Biochemist: Which surface does the binder cover here? The target is a YCII-related domain-containing protein from the fungus Calocera, and the binder is a nanobody. Each chain is numbered sequentially from its first residue.
Target sequence: MSSSALPSRTFLIYAPDLPDAAPRRAKVRPAHLAGNTERMDSGIFMLGGALLDEEGKMVGSSIVMRAESIDEVKAYVAQDVYFTDGVWDPEKLIITEFKAAPRAPPS
Starting design: DVQLQASGGGSVQAGGSLRLSCVASQNVKLLLNAGWYRQVPGSQRERVALILPKGQIYAGSVEGRFTISRDNAKNSIYLQMNNLKPEDSAVYYCRAVGLSDYWGQGTQVTVSS

A model of the two together, with the target as the first chain:
């Protein structure tokens, strides 16, 4: 199921939606979530969620993902249903290496 | 590197049709997300059509008149342009976009009134 060790590098995916993507996003969202269950459960996705506009509507996604290289992240993006089915805007997609700041424990 | 070759431009009368082609080199998976763009001298390139693995998106000015398509066996995309208008006159470029970003050479389309 999970590997015994997670990759040490992390990457930010910032994926705004195409204009008019809302119906397509709603249609394929169950498949998107199902396709990412193992990555969420294993900790490959450190964080993932929808970007919201001022009215609380989903207008994109952001993911912080562990991987050994940016090419591995690109391979994931290429097969996600949000990419293949025209939800994410390929012209606005940003993938960049990410370094999380240390966080103090809650008091 | 990647080479995209656009062709099929020419001169037509208003109301006419043209079909543009764009062929990618053999080492390229770049036509998964690809598009056609156009540019009039002195202006920015504008997106005309985008083809995705499971759909297409068009600029409002060409919707219903232009159709983008793909032939995976030939590593090619096409733009069928019907009911052409003088304002469609431009240099047309194909582009592979998303996880990589490559442009073809332009092909001139000229529509006479």
């Amino acid at each position: 199921m999970s590997s015994s060790a997670l990759p040490s590098r992390t990457f930010l995916i910032y994926a705004p939606d195409l204009p008019d993507a809302a119906p397509r996003r709603a249609k394929v969202r169950p498949a998107h979530l199902a396709g990412n269950t193992e990555r969420m459960d294993s900790g490959i996705f450190m964080l993932g969620g929808a970007l919201l506009d001022e009215e609380g509507k989903m207008v994109g996604s952001s993911i912080v993902m562990r991987a050994e290289s940016i090419d591995e992240v690109k391979a994931y993006v290429a097969q996600d249903v949000y990419f293949t089915d025209g939800v994410w805007d390929p012209e606005k997609l940003i993938i960049t290496e990410f370094k999380a700041a240390p966080r103090a424990p809650p008091s | 590197d990647v080479q995209l070759q656009a062709s099929g431009g020419g001169s037509v009368q208003a109301g006419g049709s043209l079909r543009l082609s764009c062929v990618a080199s053999q080492n390229v998976k770049l036509l998964l997300n690809a598009g056609w763009y156009r540019q009039v001298p002195g202006s920015q390139r504008e997106r005309v059509a985008l083809i995705l693995p499971k759909g297409q998106i068009y600029a409002g000015s060409v919707e219903g008149r232009f159709t983008i398509s793909r032939d995976n066996a030939k590593n090619s995309i096409y733009l069928q342009m019907n009911n052409l208008k003088p304002e469609d006159s431009a240099v047309y470029y194909c582009r592979a976009v998303g996880l990589s970003d490559y442009w073809g050479q332009g092909t001139q389309v000229t529509v006479s009134s």

Structural biologist: It covers a mixed surface. Helix residues supply a nonpolar patch (A75, A78, F83) beside charged K74 and D85, and loops add L18, P90 and acidic E91. In the binder, CDR3 residues V97 and L99 lie on P90 and the helix patch, CDR2 runs along T84, D85 and P90, and framework Y37 and R47 meet E91. Structures and rankings alike are computed, not measured, so every binding effect here is only a plausible prediction.

Biochemist: The first candidate combines N to F at position 33 in CDR1 with P to N at position 53 in CDR2. What happens?

Structural biologist: N33 lies against the target's F83, and P53 against its T84. The candidate ranks about the same, so the start remains the best design so far. The pose shifts: F33 now meets P90 and E91, while N53's side chain hydrogen-bonds to the backbone of A78. L50 loses P90 and L99 loses K74, so gains and losses may roughly cancel.

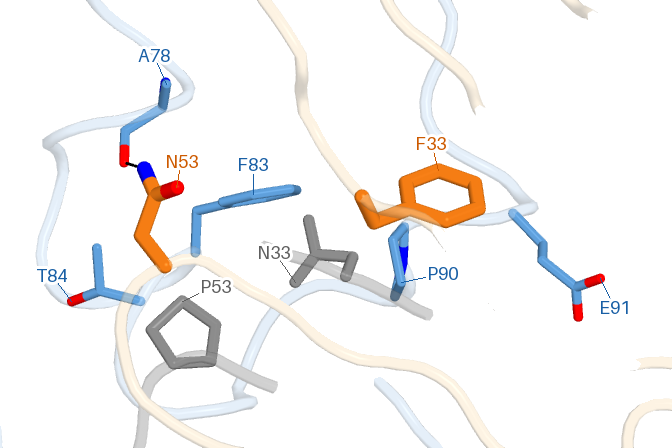
N33F and P53N near the target's A78, F83, T84, P90 and E91, with old side chains gray, new ones orange and target residues blue. In every panel, a dashed line is a polar contact in that particular model; the description keeps to bonds found in a majority of the models.

Biochemist: Next, in CDR3, G to T at position 98 and L to I at position 99?

Structural biologist: G98 only grazes the target's P90, but L99 reaches K74, V77, A78 and F83. This candidate ranks worse and is dropped. The model offers no dependable placement for it, so there are no new contacts to read. Both substitutions keep the charge unchanged, and the contacts don't say which one hurts.

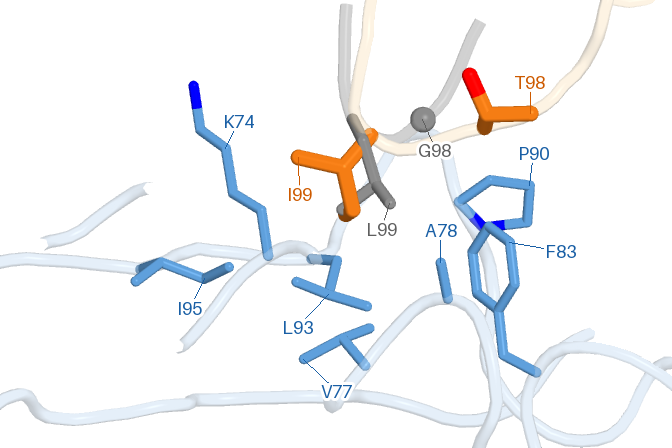
G98T and L99I near the target's K74, V77, A78, F83, P90, L93 and I95.

Biochemist: Still in CDR3, what about R to N at position 95 with V to A at position 97?

Structural biologist: R95 makes slight contact with the target's E91, and V97 sits on P90 and E91. The candidate ranks far worse, and the start stays in place. Its binding pose can't be trusted. A likely reason is that alanine offers less nonpolar surface to P90, though the loss of R95's positive charge near E91 could also matter.

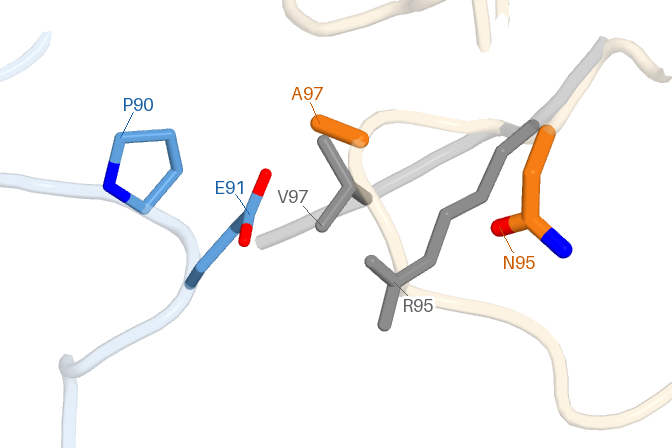
R95N and V97A laid onto the earlier design's pose, with the target's P90 and E91.

Biochemist: Then a triple candidate: L to A at position 52 and I to E at position 57, both in CDR2, plus V to F at position 97.

Structural biologist: L52 touches the target's P90, I57 touches L18, and V97 covers P90 and E91. This one ranks better and becomes the best design so far. F97 keeps both of V97's partners, while A52 and E57 hold no lasting contact. The pose moves, giving K54 a salt bridge with D20 but costing Y37 its hydrogen bond to E91. The larger aromatic ring at 97 probably helps, though three substitutions came together.

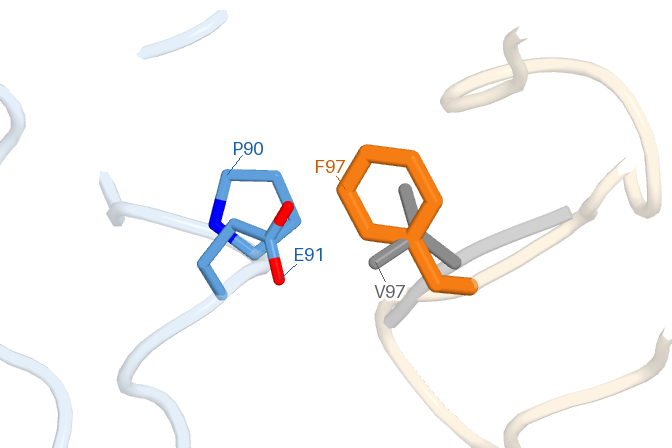
V97F beside the target's P90 and E91.

Biochemist: On that design, N to P at position 33 and K to R at position 54?

Structural biologist: N33 now rests on the target's P90; K54 pairs with D20 and lies against R24. The candidate ranks far worse and is not kept. No reliable pose emerges. Arginine preserves the positive charge at 54, so lost charge isn't the answer, and the contacts leave the drop unexplained.

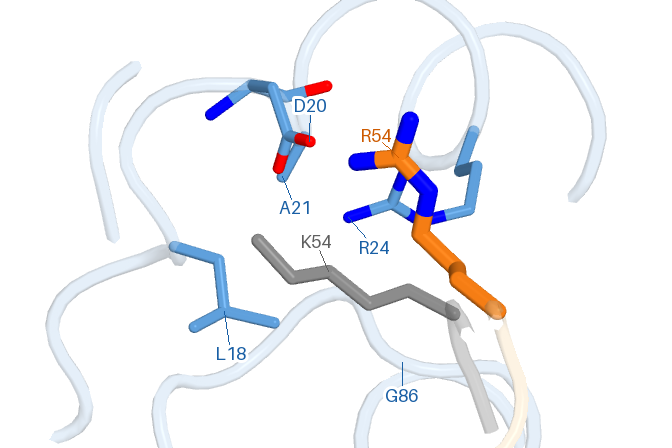
K54R laid onto the earlier design's pose, with the target's L18, D20, A21, R24 and G86.

Biochemist: How about L to S at position 31 in CDR1, with P to R at position 53?

Structural biologist: L31 has no steady partner, while P53 touches the target's T84, D85 and G86. The ranking is about the same, so the triple candidate still leads. R53 hydrogen-bonds to T84 and forms a salt bridge with D85, and Y37 regains E91. But K54 loses D20 and R24, and L32 loses F83. The new charge pairing may simply offset those losses.

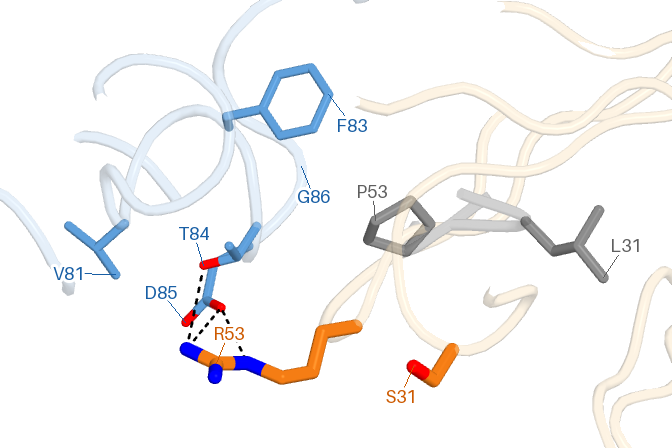
L31S and P53R near the target's V81, F83, T84, D85 and G86.

Biochemist: And K to S at position 54, F to S at position 97 and L to D at position 99, all together?

Structural biologist: K54 pairs with the target's D20, F97 covers P90 and E91, and L99 sits on V77, A78 and F83. The candidate ranks far worse and goes no further. The model can't place it with confidence. Swapping two nonpolar side chains for polar or charged ones probably costs contact with the greasy patch, but the three effects can't be separated.

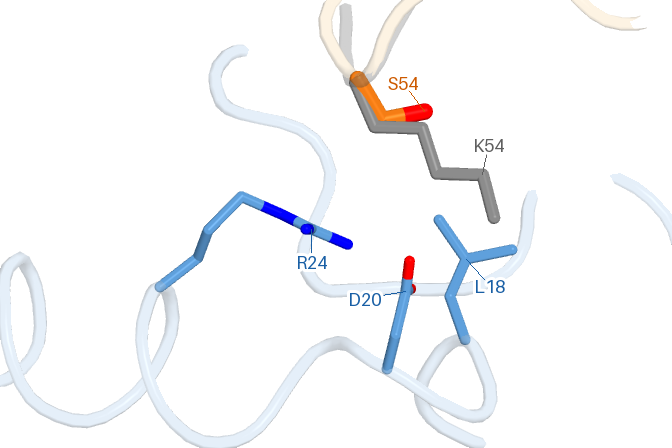
K54S laid onto the earlier design's pose, with the target's L18, D20 and R24.

Biochemist: Now N to P at position 33 with P to R at position 53.

Structural biologist: N33 touches the target's P90; P53 spans T84, D85 and G86. This pair ranks better and is carried forward. P33 reaches F83 as well as P90, and R53 contacts T84 and D85, with a backbone-to-backbone hydrogen bond to T84. Y37 recovers E91 and R47 pairs with D89, although K54 gives up D20. Arginine's positive charge probably suits this acidic edge, but the pair gets the credit jointly.

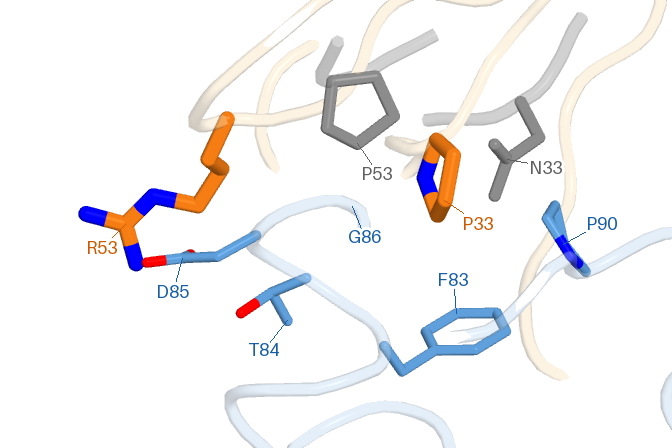
N33P and P53R near the target's F83, T84, D85, G86 and P90.

Biochemist: From there, L to Q at position 32 in CDR1 and G to D at position 55 in CDR2?

Structural biologist: L32 brushes the target's F83, and G55 brushes R24. The candidate ranks far worse, so the best design so far is unchanged. Yet D55 now lies against R24, an apparently favorable charge match, and R53 gains a salt bridge with D85. K54 does lose its contact with D85, but the contacts as a whole don't account for so large a fall.

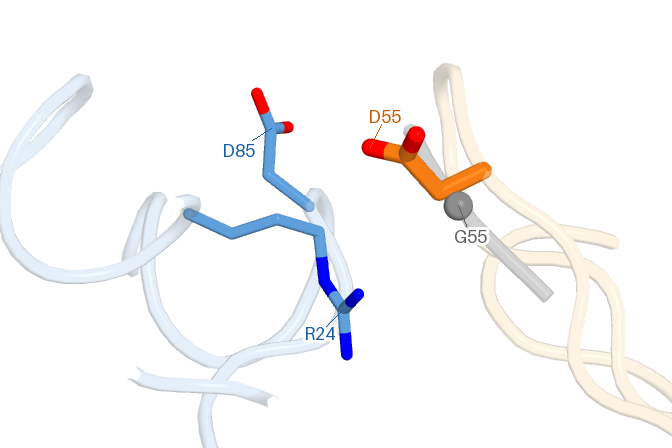
G55D near the target's R24 and D85.

Biochemist: What of K to R at position 54 together with L to I at position 99?

Structural biologist: K54 now lies against the target's D85, and L99 against A75 and A78. The ranking is about the same, and the pair is not adopted. R54 forms a salt bridge with D85, and its backbone hydrogen-bonds to R24, but it also sits near the like-charged K27. I99 makes only slight contact with K74 and A78. The gains at 54 may be balanced by the thinner contact at 99.

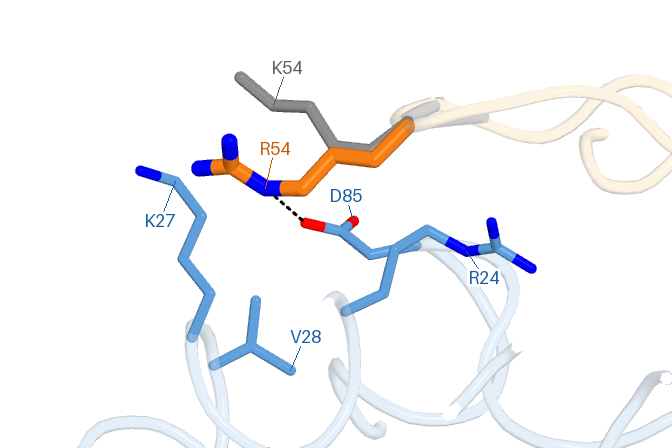
K54R near the target's R24, K27, V28 and D85.

Biochemist: Another triple: P to V at position 33, A to S at position 52, and F to V at position 97.

Structural biologist: P33 touches the target's F83 and P90, A52 now meets D85, and F97 covers P90 and E91. The result ranks far worse and is set aside, with no trustworthy pose. Trading phenylalanine for the smaller valine probably gives up nonpolar contact at P90, though the other two substitutions may contribute.

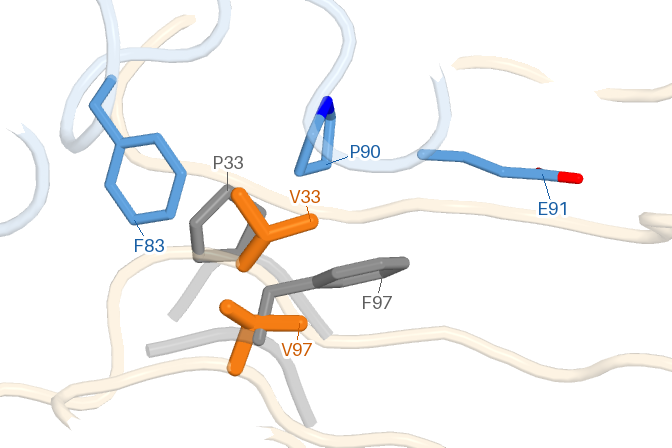
P33V and F97V laid onto the earlier design's pose, with the target's F83, P90 and E91.

Biochemist: Then L to S at position 31 and L to F at position 99?

Structural biologist: L31 still touches nothing steadily, and L99 rests on the target's A75 and A78. The candidate ranks better and takes over as the best design so far. F99 spreads over D71, K74 and A75, and R53 gains a salt bridge with D85. S31 remains without a steady contact. The larger ring at 99 is the likelier contributor, but the pair was not split.

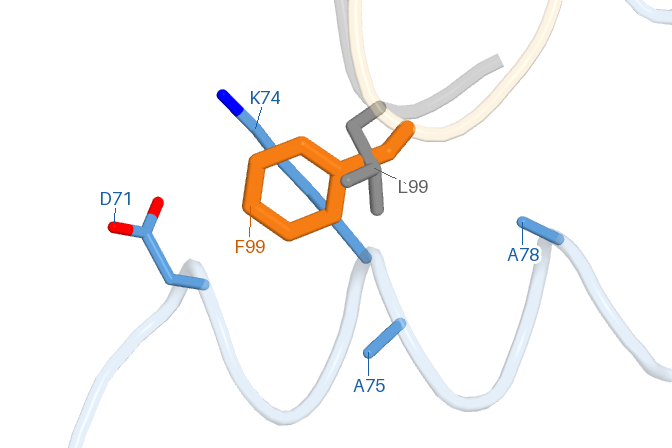
L99F near the target's D71, K74, A75 and A78.

Biochemist: Two tyrosines next: P to Y at position 33 and R to Y at position 53.

Structural biologist: P33 touches the target's F83 and P90; R53 pairs with D85 and hydrogen-bonds to T84 through the backbone. The candidate ranks far worse and is rejected. Its placement is too uncertain to interpret. Tyrosine can't replace arginine's positive charge beside D85, which may be part of the cost.

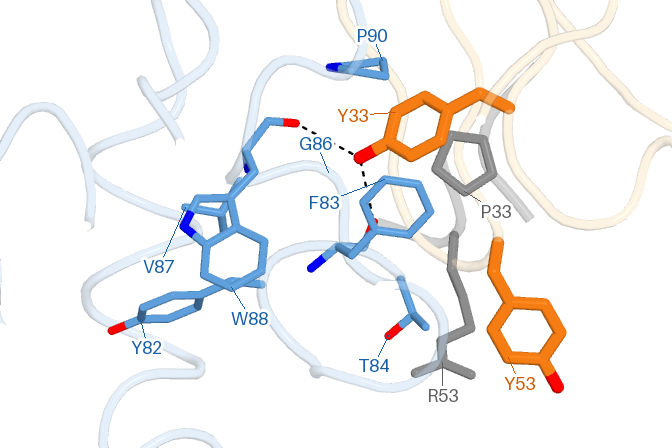
P33Y and R53Y near the target's Y82, F83, T84, G86, V87, W88 and P90.

Biochemist: And L to I at position 32, R to I at position 95 and F to P at position 97?

Structural biologist: L32 grazes the target's A78 and T84, R95 grazes E91, and F97 covers P90 and E91. This ranks far worse, leaving the leader untouched, and again no pose is dependable. Losing the aromatic ring at 97 is a plausible cause, as is losing the positive charge at 95.

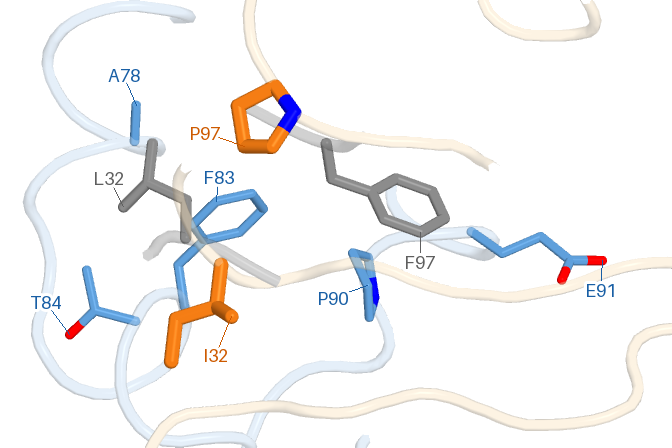
L32I and F97P laid onto the earlier design's pose, with the target's A78, F83, T84, P90 and E91.

Biochemist: Suppose L to R at position 50 in CDR2 is joined with R to Y at position 53.

Structural biologist: L50 sits on the target's L18 and P90, and R53 holds D85 and T84. The candidate ranks far worse and is discarded, without a credible pose. It puts a charge where L50 met nonpolar residues and removes one beside D85. Either could hurt.

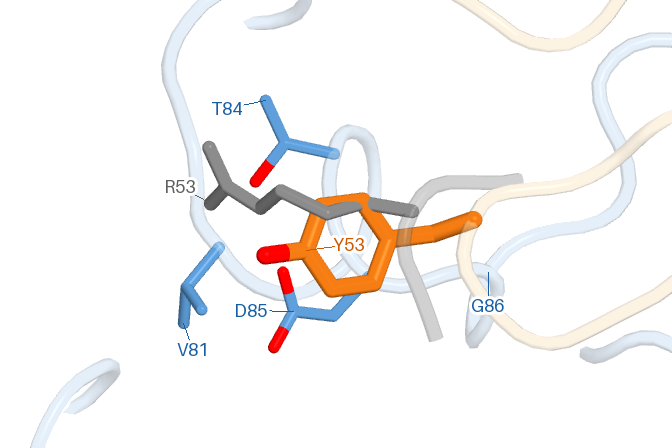
R53Y near the target's V81, T84, D85 and G86.

Biochemist: What about P to R at position 33 and A to S at position 52?

Structural biologist: P33 lies on the target's F83 and P90, and A52 on D85. The pair ranks far worse and is not kept; the model finds no convincing arrangement. A long, charged side chain probably suits the F83 and P90 surface less well than compact proline, though A52S could also contribute.

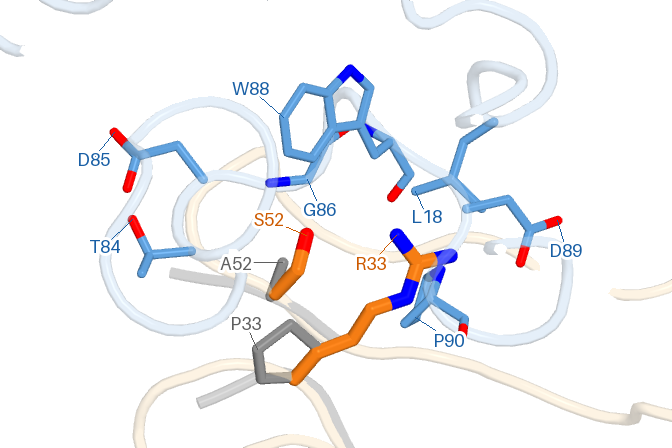
P33R and A52S laid onto the earlier design's pose, with the target's L18, T84, D85, G86, W88, D89 and P90.

Biochemist: Which design stands at the end?

Structural biologist: The one carrying S31 and F99, built on the earlier gains. It ranks far better than the start.
Final design: DVQLQASGGGSVQAGGSLRLSCVASQNVKLSLPAGWYRQVPGSQRERVALIARKGQEYAGSVEGRFTISRDNAKNSIYLQMNNLKPEDSAVYYCRAFGFSDYWGQGTQVTVSS

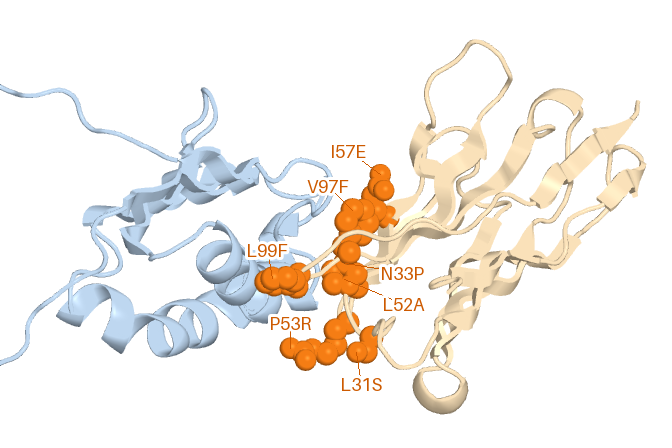
The whole final complex, target pale blue and binder pale orange, with side chains that differ from the start as orange spheres.

Biochemist: So what does this target want from a binder?

Structural biologist: The predictions favor an aromatic F97 over the target's P90 and E91; every smaller replacement tried for it falls far behind, always in company. At 99 they favor a nonpolar side chain, with phenylalanine in the best design and isoleucine passable once. L50 should probably stay nonpolar against L18 and P90.

Near D85, positive charge looks useful. R53 belongs to the best design, and both attempts at tyrosine there fail alongside other substitutions. K54 tolerates arginine in one setting but not in another. P33 works together with R53, yet proline fails at 33 in an earlier combination, so its value depends on context. Framework Y37 and R47, never varied, meet the acidic E91, with R47 also reaching D89.

What to avoid, with less certainty because the substitutions came in groups, is a charged side chain at 33, 50 or 99, or changes at G55 and G98, where even slight contacts give little warning of a loss.